An asparagine at the end of a helix lay between two loops of a nanobody modelled against DinB, a damage-inducible protein from Chitinophagaceae. All structures and binding effects described here were computed, and none was measured.

Target sequence: MKLAQSFATELEYEAAITVKFLERIPMDRFDWTPHEKSMSLGRLANHIGELAGWIPVTLNSDELDFDQFKYTRWDYRDNASLIEAFKASIQNAIQLLLETSNEAFMDLWTLRRGEHITFTLPKAAVIRNNCLNHLYHHRAQLSVYLRLLDIPVPGAYGPSADEKRAG

Starting nanobody: EVQLVESGGGLVQPGRSLTLSCAASGFTIGLFTMGWYRQAPGKQRELVAAIFSQFTQYADSVKGRFTISRDNAKNSIYLQMNSLRPEDTALYYCAANRNISGRRVYYWGQGTQVTVSS

Backbone model:
């Protein structure tokens, strides 16, 4: 089995689901938060959009040193622009995944801050945890945000309470 | 065919600004680390700025003065150079690179000259 095809197929499927959620975000409520310690709706939406960008970071390098690099967050304030950026990021990630050999997925990748190593893991594990699982985690948070704002929630792995059953 | 085409160089006075542009063709810039490098006469080529997904890196000599940006729709990167100094005079190159199985592959532009002089 090629890990590249497995990851790419998963990401394509999950990105389509994620777009359904991003379409529903009320951007006029960008600063709304369910709690003072939680991300705002707008920050969460942009954070979800950013996560596929970690796949090129993982595949095209052997490490990331936060002492050397500055991270710039997305700040899209409308659904169409956010979704366009997300889809472009997904396509770039899929292309790099498909060019990656099983051997290359086992190469070690290090997250560090100067001399402090946070972790060193195979790239496959970083993509699974830091990119894919991370996306699903925050998408689940978004479904709760939408519910609290009384916005119909799309189905992810089956219909939601807001969707009519097809059969 | 892969091409990187820089533009925007020129002669400017110290303290002024310039914007460099690099248009890429034959590949999608989102797949690569994109960067600006410079080479002054008699000096080695050095990194000025790089952009890599959400991450940017700058040479210490340009931090706070230069800003790299990327426009994926136009398949282009930019370098905004503010508060220019004579020591910024150099041939500026656009480059694209990525790590493929432990081997870093580079594509280079032809360069655009920036001259900062009174």
């Amino acid at each position: 089995m090629k890990l590249a095809q497995s990851f790419a197929t998963e990401l394509e499927y999950e990105a389509a689901i994620t777009v359904k959620f991003l379409e529903r975000i009320p951007m006029d409520r960008f600063d709304w938060t369910p709690h003072e310690k939680s991300m705002s709706l707008g920050r969460l939406a942009n954070h979800i959009g950013e996560l596929a960008g970690w796949i090129p970071v993982t595949l095209n390098s052997d490490e990331l040193d936060f002492d050397q690099f500055k991270y710039t967050r997305w700040d899209y304030r409308d659904n169409a622009s956010l979704i366009e950026a997300f889809k472009a990021s997904i396509q770039n990630a899929i292309q790099l995944l498909l060019e990656t050999s099983n051997e290359a997925f086992m190469d070690l990748w290090t997250l560090r801050r100067g001399e402090h190593i946070t972790f060193t893991l195979p790239k496959a594990a970083v993509i699974r945890n830091n990119c894919l699982n991370h996306l699903y985690h925050h998408r689940a948070q978004l479904s709760v945000y939408l519910r609290l704002l009384d916005i119909p929630v799309p189905g992810a792995y089956g219909p939601s309470a807001d969707e009519k059953r097809a059969g | 065919e892969v091409q990187l085409v820089e533009s925007g160089g020129g002669l400017v006075q110290p303290g002024r600004s310039l914007t460099l542009s690099c248009a890429a063709s034959g590949f999608t810039i989102g797949l690569f680390t994109m960067g600006w490098y410079r080479q002054a006469p008699g000096k080695q080529r050095e990194l000025v700025a790089a952009i890599f997904s959400q991450f940017t890196q700058y040479a210490d000599s340009v931090k706070g003065r230069f800003t790299i940006s990327r426009d994926n729709a136009k398949n282009s990167i930019y370098l905004q150079m503010n508060s220019l100094r004579p020591e910024d005079t150099a041939l500026y190159y656009c480059a694209a690179n990525r790590n493929i199985s432990g081997r870093r592959v580079y594509y280079w532009g032809q360069g655009t000259q920036v001259t900062v002089s009174s």

That asparagine was target Asn60, with residues numbered sequentially along each chain rather than by an antibody scheme. The binder's CDR1 and CDR3 loops both reached it, while CDR2 lay along the target loop from Phe66 to Thr72. Each mutant was built on the current lead, initially the starting nanobody. Edited residues belong to the binder, and their contact partners to the target.

The first mutant, F32Y, added a hydroxyl to Phe32 of CDR1, which only grazed target Asn60. According to the structural model, binding was essentially unaffected, and the edit was set aside. The tyrosine remained just as peripheral.

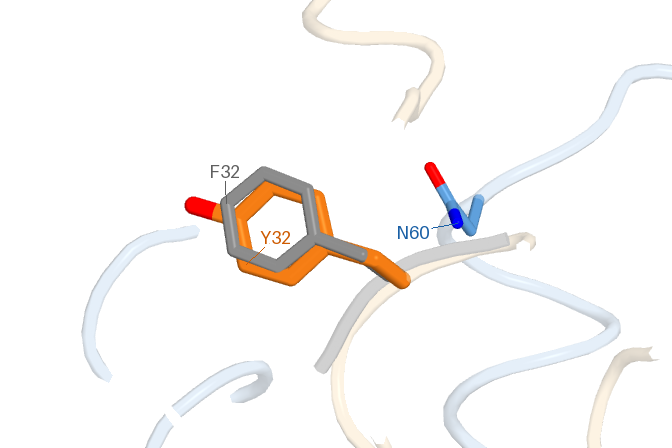
F32Y is shown near target Asn60, with the old side chain gray, the new one orange and the target blue. Each close-up shows one of several predicted models, with close polar atoms joined by dashes; the description keeps to bonds found in a majority of the models.

L31K/R98L changed two loops. Leu31 had rested against target Asn92, Gln95 and Leu96, its backbone hydrogen-bonded to Asn60, while Arg98 had touched Asn60 and formed a salt bridge with Glu99. The mutant's predicted affinity decreased sharply. No reliable pose emerged, so its contacts could not be read, and neither edit could be blamed alone.

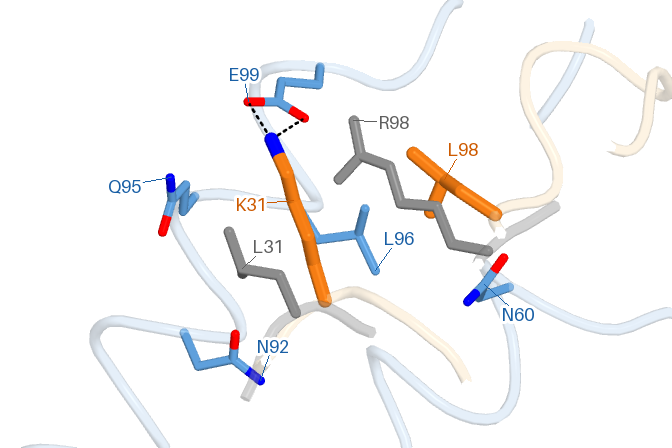
L31K/R98L is shown with target Asn60, Asn92, Gln95, Leu96 and Glu99.

F55M/R104Y replaced Phe55, nestled among target Trp54, Val57, Leu64, Phe66, Phe69 and Tyr71, and Arg104, which skimmed Asn60 and Ser61. The pair left predicted binding about unchanged and was not kept. Met55 reached only Leu64, Phe69 and Tyr71, and Tyr104 found no lasting partner. Elsewhere some contacts vanished and others appeared, including binder Ile100 against target Leu96, so gains may have offset losses.

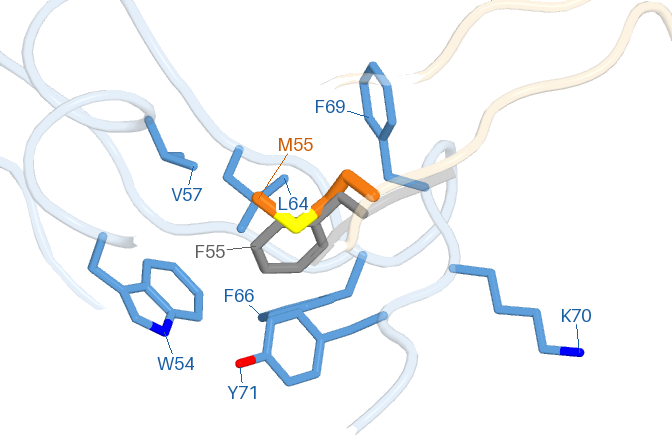
F55M is shown among target Trp54, Val57, Leu64, Phe66, Phe69 and Tyr71.

S53T/R98H altered Ser53, hydrogen-bonded to the backbone of target Gly53, and Arg98, the partner of target Asn60 and Glu99. When introduced into this binder, the edits severely impaired modelled binding. The mutant could not be placed with confidence. Removal of Arg98, shared with L31K/R98L, was a plausible cause, but so was crowding by the branched threonine.

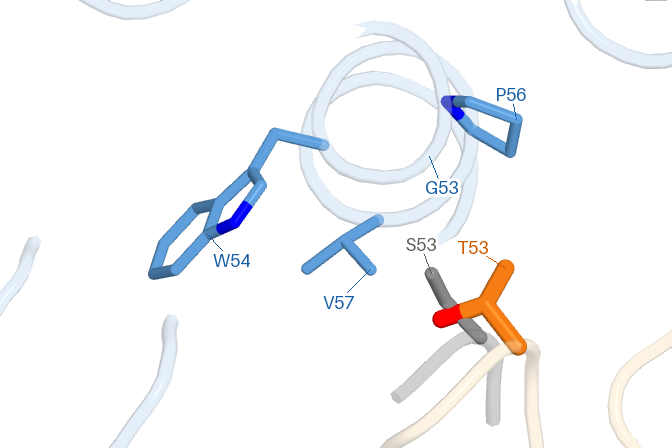
S53T is shown beside target Gly53, Trp54, Pro56 and Val57.

N99I exchanged a CDR3 asparagine that lay against target Asn60 and hydrogen-bonded to Asp62. With this edit on the binder, computed affinity increased, and the mutant became the current lead. Ile99 gave up the hydrogen bond and covered Asn60 and Ser61. The added packing may have been worth more than a polar contact for which water could compete.

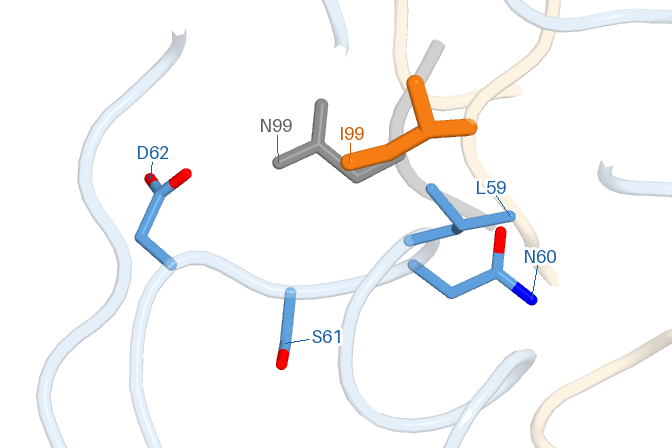
N99I is shown with target Leu59, Asn60, Ser61 and Asp62.

F32Y was then made in this background, where Phe32 had no persistent contact. The mutant was predicted to bind about as tightly as the current lead, which stood. Tyr32 likewise failed to engage the target.

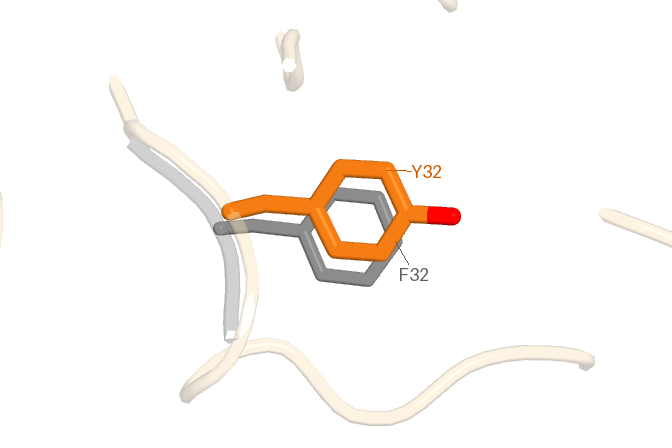
F32Y is shown with no target residue near enough to draw.

L31T/I99R replaced Leu31, still against target Asn92, Gln95 and Leu96, and Ile99, over Asn60 and Ser61. According to the structural model, binding increased, and both edits were carried forward. Thr31 preserved the leucine's contacts, including the backbone hydrogen bond to Asn60. Arg99 formed a salt bridge with target Asp62, although it also approached the like charge of Lys123. Either the ion pair or the smaller residue at position 31 could have supplied the gain.

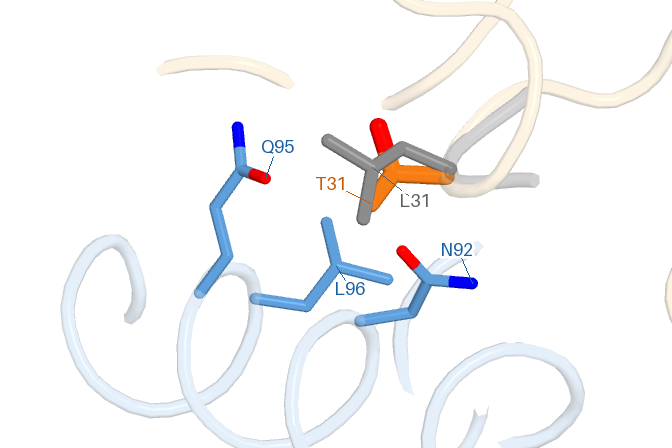
L31T is shown against target Asn92, Gln95 and Leu96.

T56Y enlarged Thr56 of CDR2, whose main chain hydrogen-bonded to that of target Lys70. The mutant's predicted affinity decreased. Tyr56 retained the bond and added packing against Lys70, Tyr71 and Thr72, so the contacts did not explain the loss. Threonine's preference for an extended backbone may have mattered.

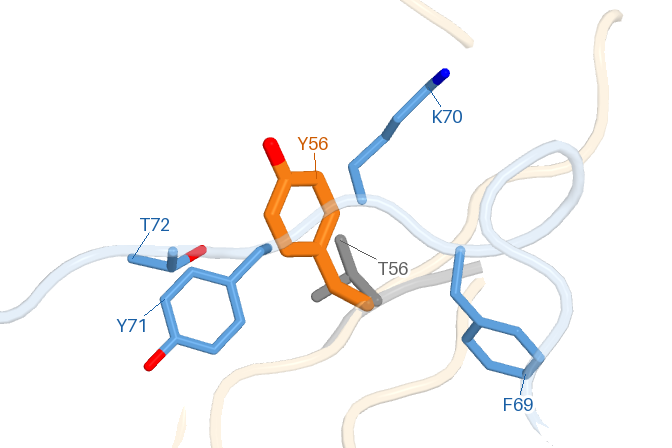
T56Y is shown along target Phe69, Lys70, Tyr71 and Thr72.

F52I put a branched aliphatic chain in place of Phe52, which leaned on target Val57 and Phe69. The edit strengthened modelled binding and joined the current lead. Ile52 settled against Pro56, Val57 and Asn60, suggesting that it fitted the target helix better than the ring had. Nearby, binder Gln57 gained contact with target Gln68, while binder Gln54 and Phe55 lost their packing against Trp74 and Phe69, respectively.

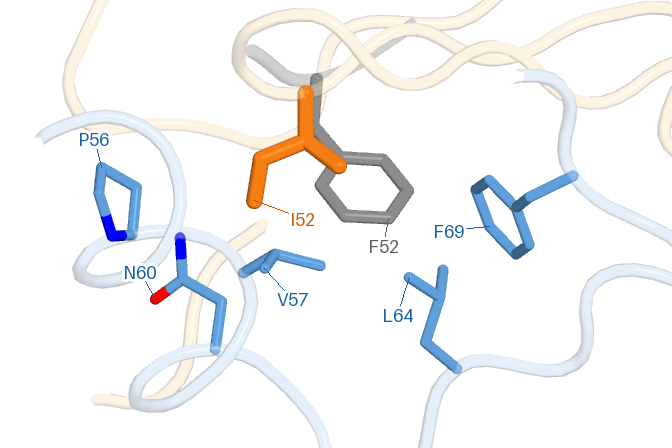
F52I is shown with target Pro56, Val57, Asn60, Leu64 and Phe69.

Q54F replaced a glutamine that touched target Glu50 and Tyr71 and hydrogen-bonded to both, reaching Glu50 at its backbone. Introduced into this binder, the edit impaired predicted binding. Phe54 kept the main-chain bond to Thr72 and contacted target Glu50, Gly53, Trp54 and Tyr71. Broader packing apparently did not repay the loss of the amide's hydrogen bonds.

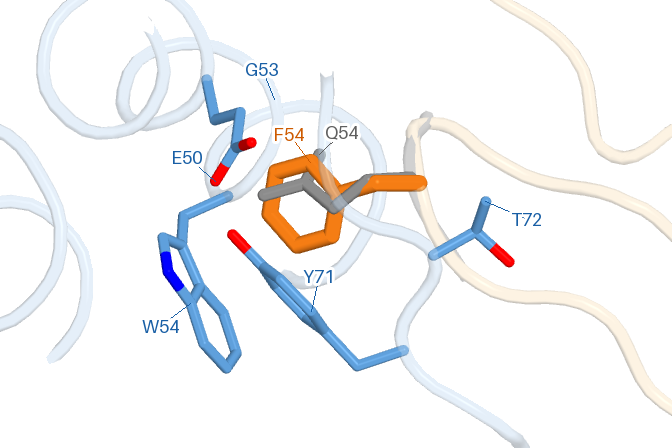
Q54F is shown among target Glu50, Gly53, Trp54, Tyr71 and Thr72.

F32Y recurred with Phe32 again at the fringe of target Asn60. With tyrosine in place, computed affinity roughly matched that of the current lead, and phenylalanine stayed. The contact remained glancing, probably too slight for a hydroxyl to matter.

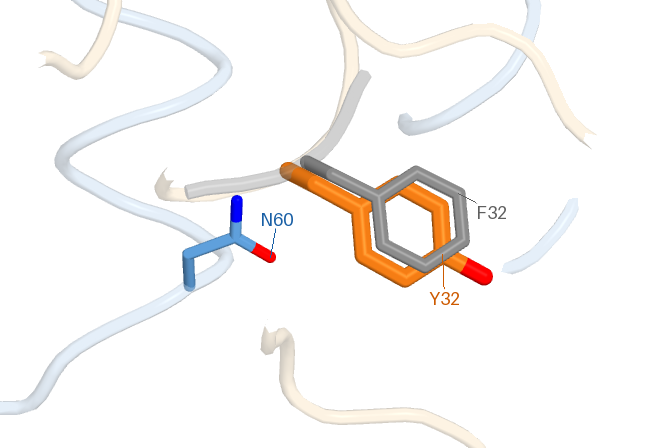
F32Y is shown beside target Asn60.

G30N/Q57F changed Gly30, which brushed target Pro56 and Asn92, and Gln57, which rested on Gln68 and Phe69. The mutant was predicted to bind less tightly than the current lead. Asn30 met Asn92 and Phe57 kept the glutamine's partners, leaving no evident cause among the contacts and no way to separate the edits.

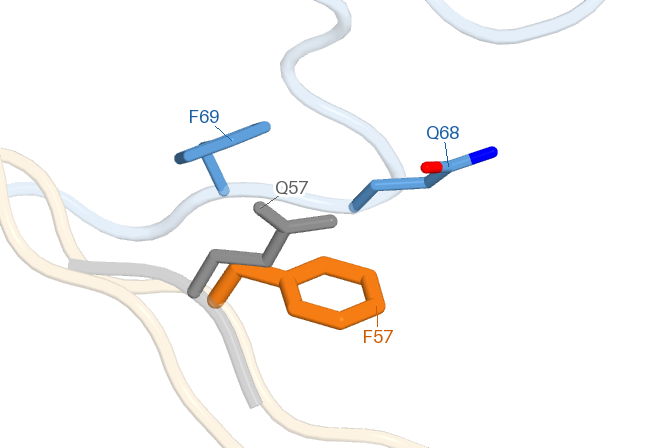
Q57F is shown against target Gln68 and Phe69.

S53Y placed a ring where serine had sat against target Gly53 and bonded to its backbone. According to the structural model, binding decreased greatly. Tyr53 touched Gly53 and Ser89 but lost the hydrogen bond. Binder Thr31 also parted from Gln95, and Ile52 from Pro56 and Asn60. A helical glycine allows close approach, and the bulky ring probably wedged the surfaces apart.

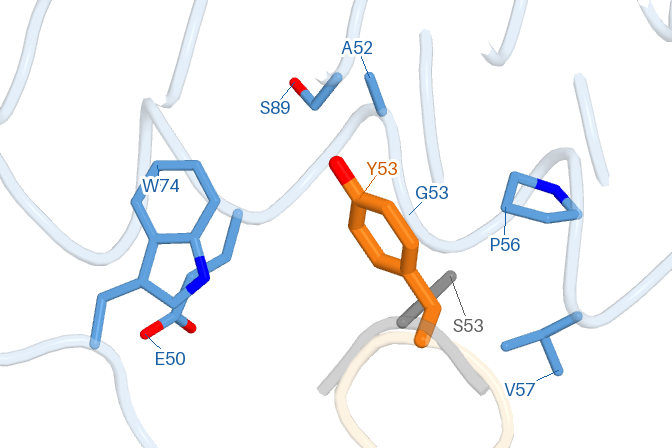
S53Y is shown with target Glu50, Gly53, Pro56, Trp74 and Ser89.

Y58F/R99L altered Tyr58, in faint contact with target Gln68, and Arg99, paired with Asp62 near Lys123. The edits left expected binding about unchanged and were not retained. Phe58 made no stable contact, while Leu99 covered Asn60 and Ser61 as isoleucine had. That packing, with relief from charge repulsion, may have balanced the lost salt bridge.

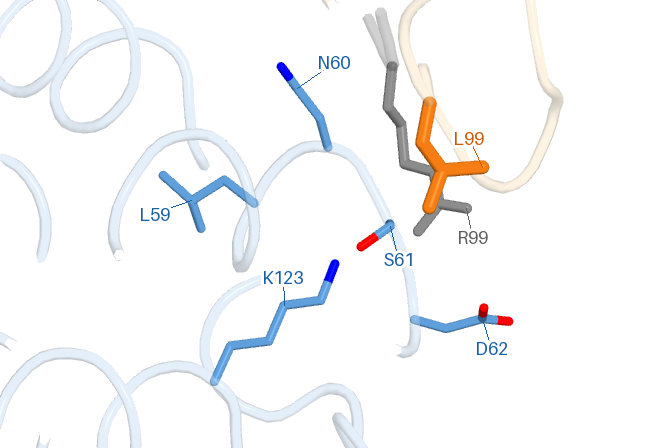
R99L is shown near target Asn60, Ser61, Asp62 and Lys123.

R104N shortened a CDR3 arginine that by now hydrogen-bonded to the backbone of target Asn60. In this binder, the edit had no appreciable effect on predicted binding, and the current lead stood. Asn104 had no consistent partner, which suggested that the bond had contributed little.

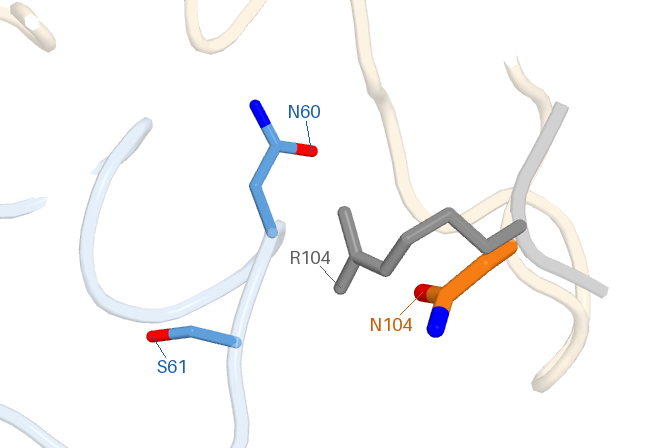
R104N is shown with target Asn60 and Ser61.

T31H brought an imidazole to the place where threonine met target Asn92, Gln95 and Leu96. Computed affinity decreased relative to the current lead. His31 kept its backbone bond to Asn60, still touched Gln95 and Leu96, and gained hydrogen bonds to Asn92. However, binder Gln54 traded its bonds to Glu50 and Tyr71 for others to Thr72 and Trp74, so the larger residue may have shifted the binder's seating.

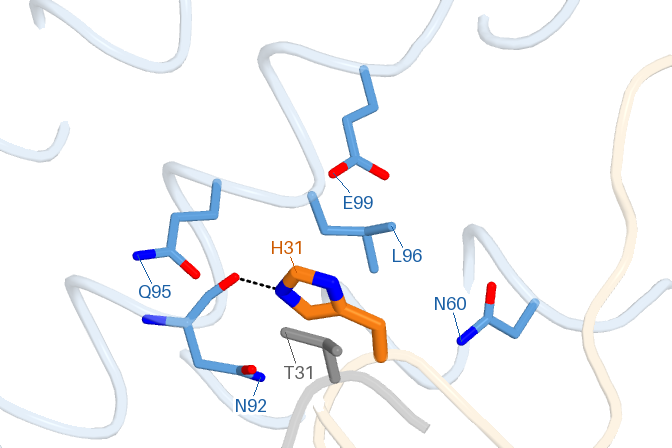
T31H is shown among target Asn60, Asn92, Gln95, Leu96 and Glu99.

T31S/Q54G trimmed that same threonine and removed the glutamine side chain bonded to target Glu50 and Tyr71. With both edits on the binder, predicted affinity fell below that of the current lead. The backbone bonds to Asn60 and Thr72 survived, but the side-chain contacts at both positions disappeared. Either loss could have been responsible.

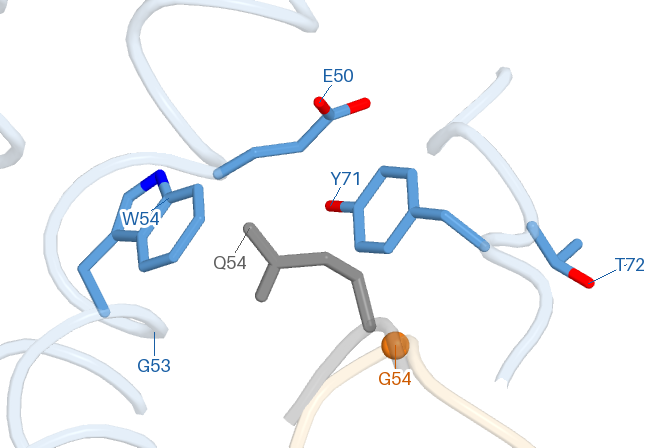
Q54G is shown with target Glu50, Gly53, Trp54, Tyr71 and Thr72.

The best design of the series was therefore L31T/F52I/N99R. It had a confidently modelled interface and ranked far above the starting nanobody in predicted binding.

Final sequence: EVQLVESGGGLVQPGRSLTLSCAASGFTIGTFTMGWYRQAPGKQRELVAAIISQFTQYADSVKGRFTISRDNAKNSIYLQMNSLRPEDTALYYCAANRRISGRRVYYWGQGTQVTVSS

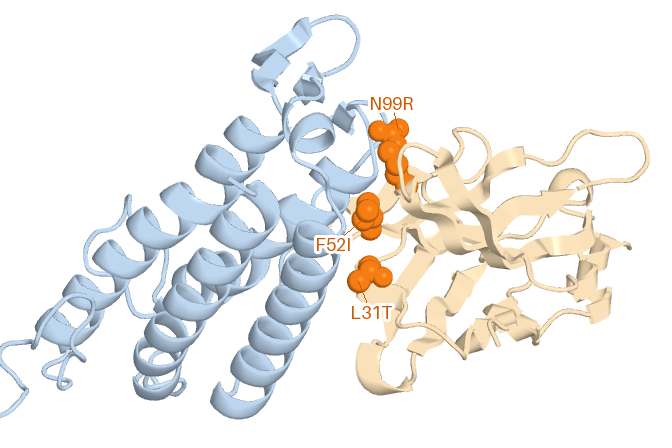
The final complex is shown with the target pale blue, the binder pale orange and the side chains that differ from the start as orange spheres.

Against this target, the predictions favored a closely fitted CDR2: aliphatic Ile52 on the helix, small Ser53 against target Gly53, and hydrogen-bonding Gln54 toward target Glu50 and Tyr71. Binder position 55 suited a hydrophobic side chain, with methionine tolerated in a paired mutant, and the backbones of Gln54 and Thr56 bonded to target Thr72 and Lys70. In CDR1, compact Thr31 fitted against target Asn92, Gln95 and Leu96. In CDR3, Arg98 appeared worth keeping opposite target Glu99, although it was never changed alone, and position 99 accepted either arginine or an aliphatic residue. The edits at binder positions 32 and 104 mattered little.

The predictions disfavored rings at binder positions 31, 52, 53, 54 and 56, most strongly at 53, as well as the pairs G30N/Q57F and T31S/Q54G. On this surface, side chains that fitted closely generally fared better than larger ones that merely touched more.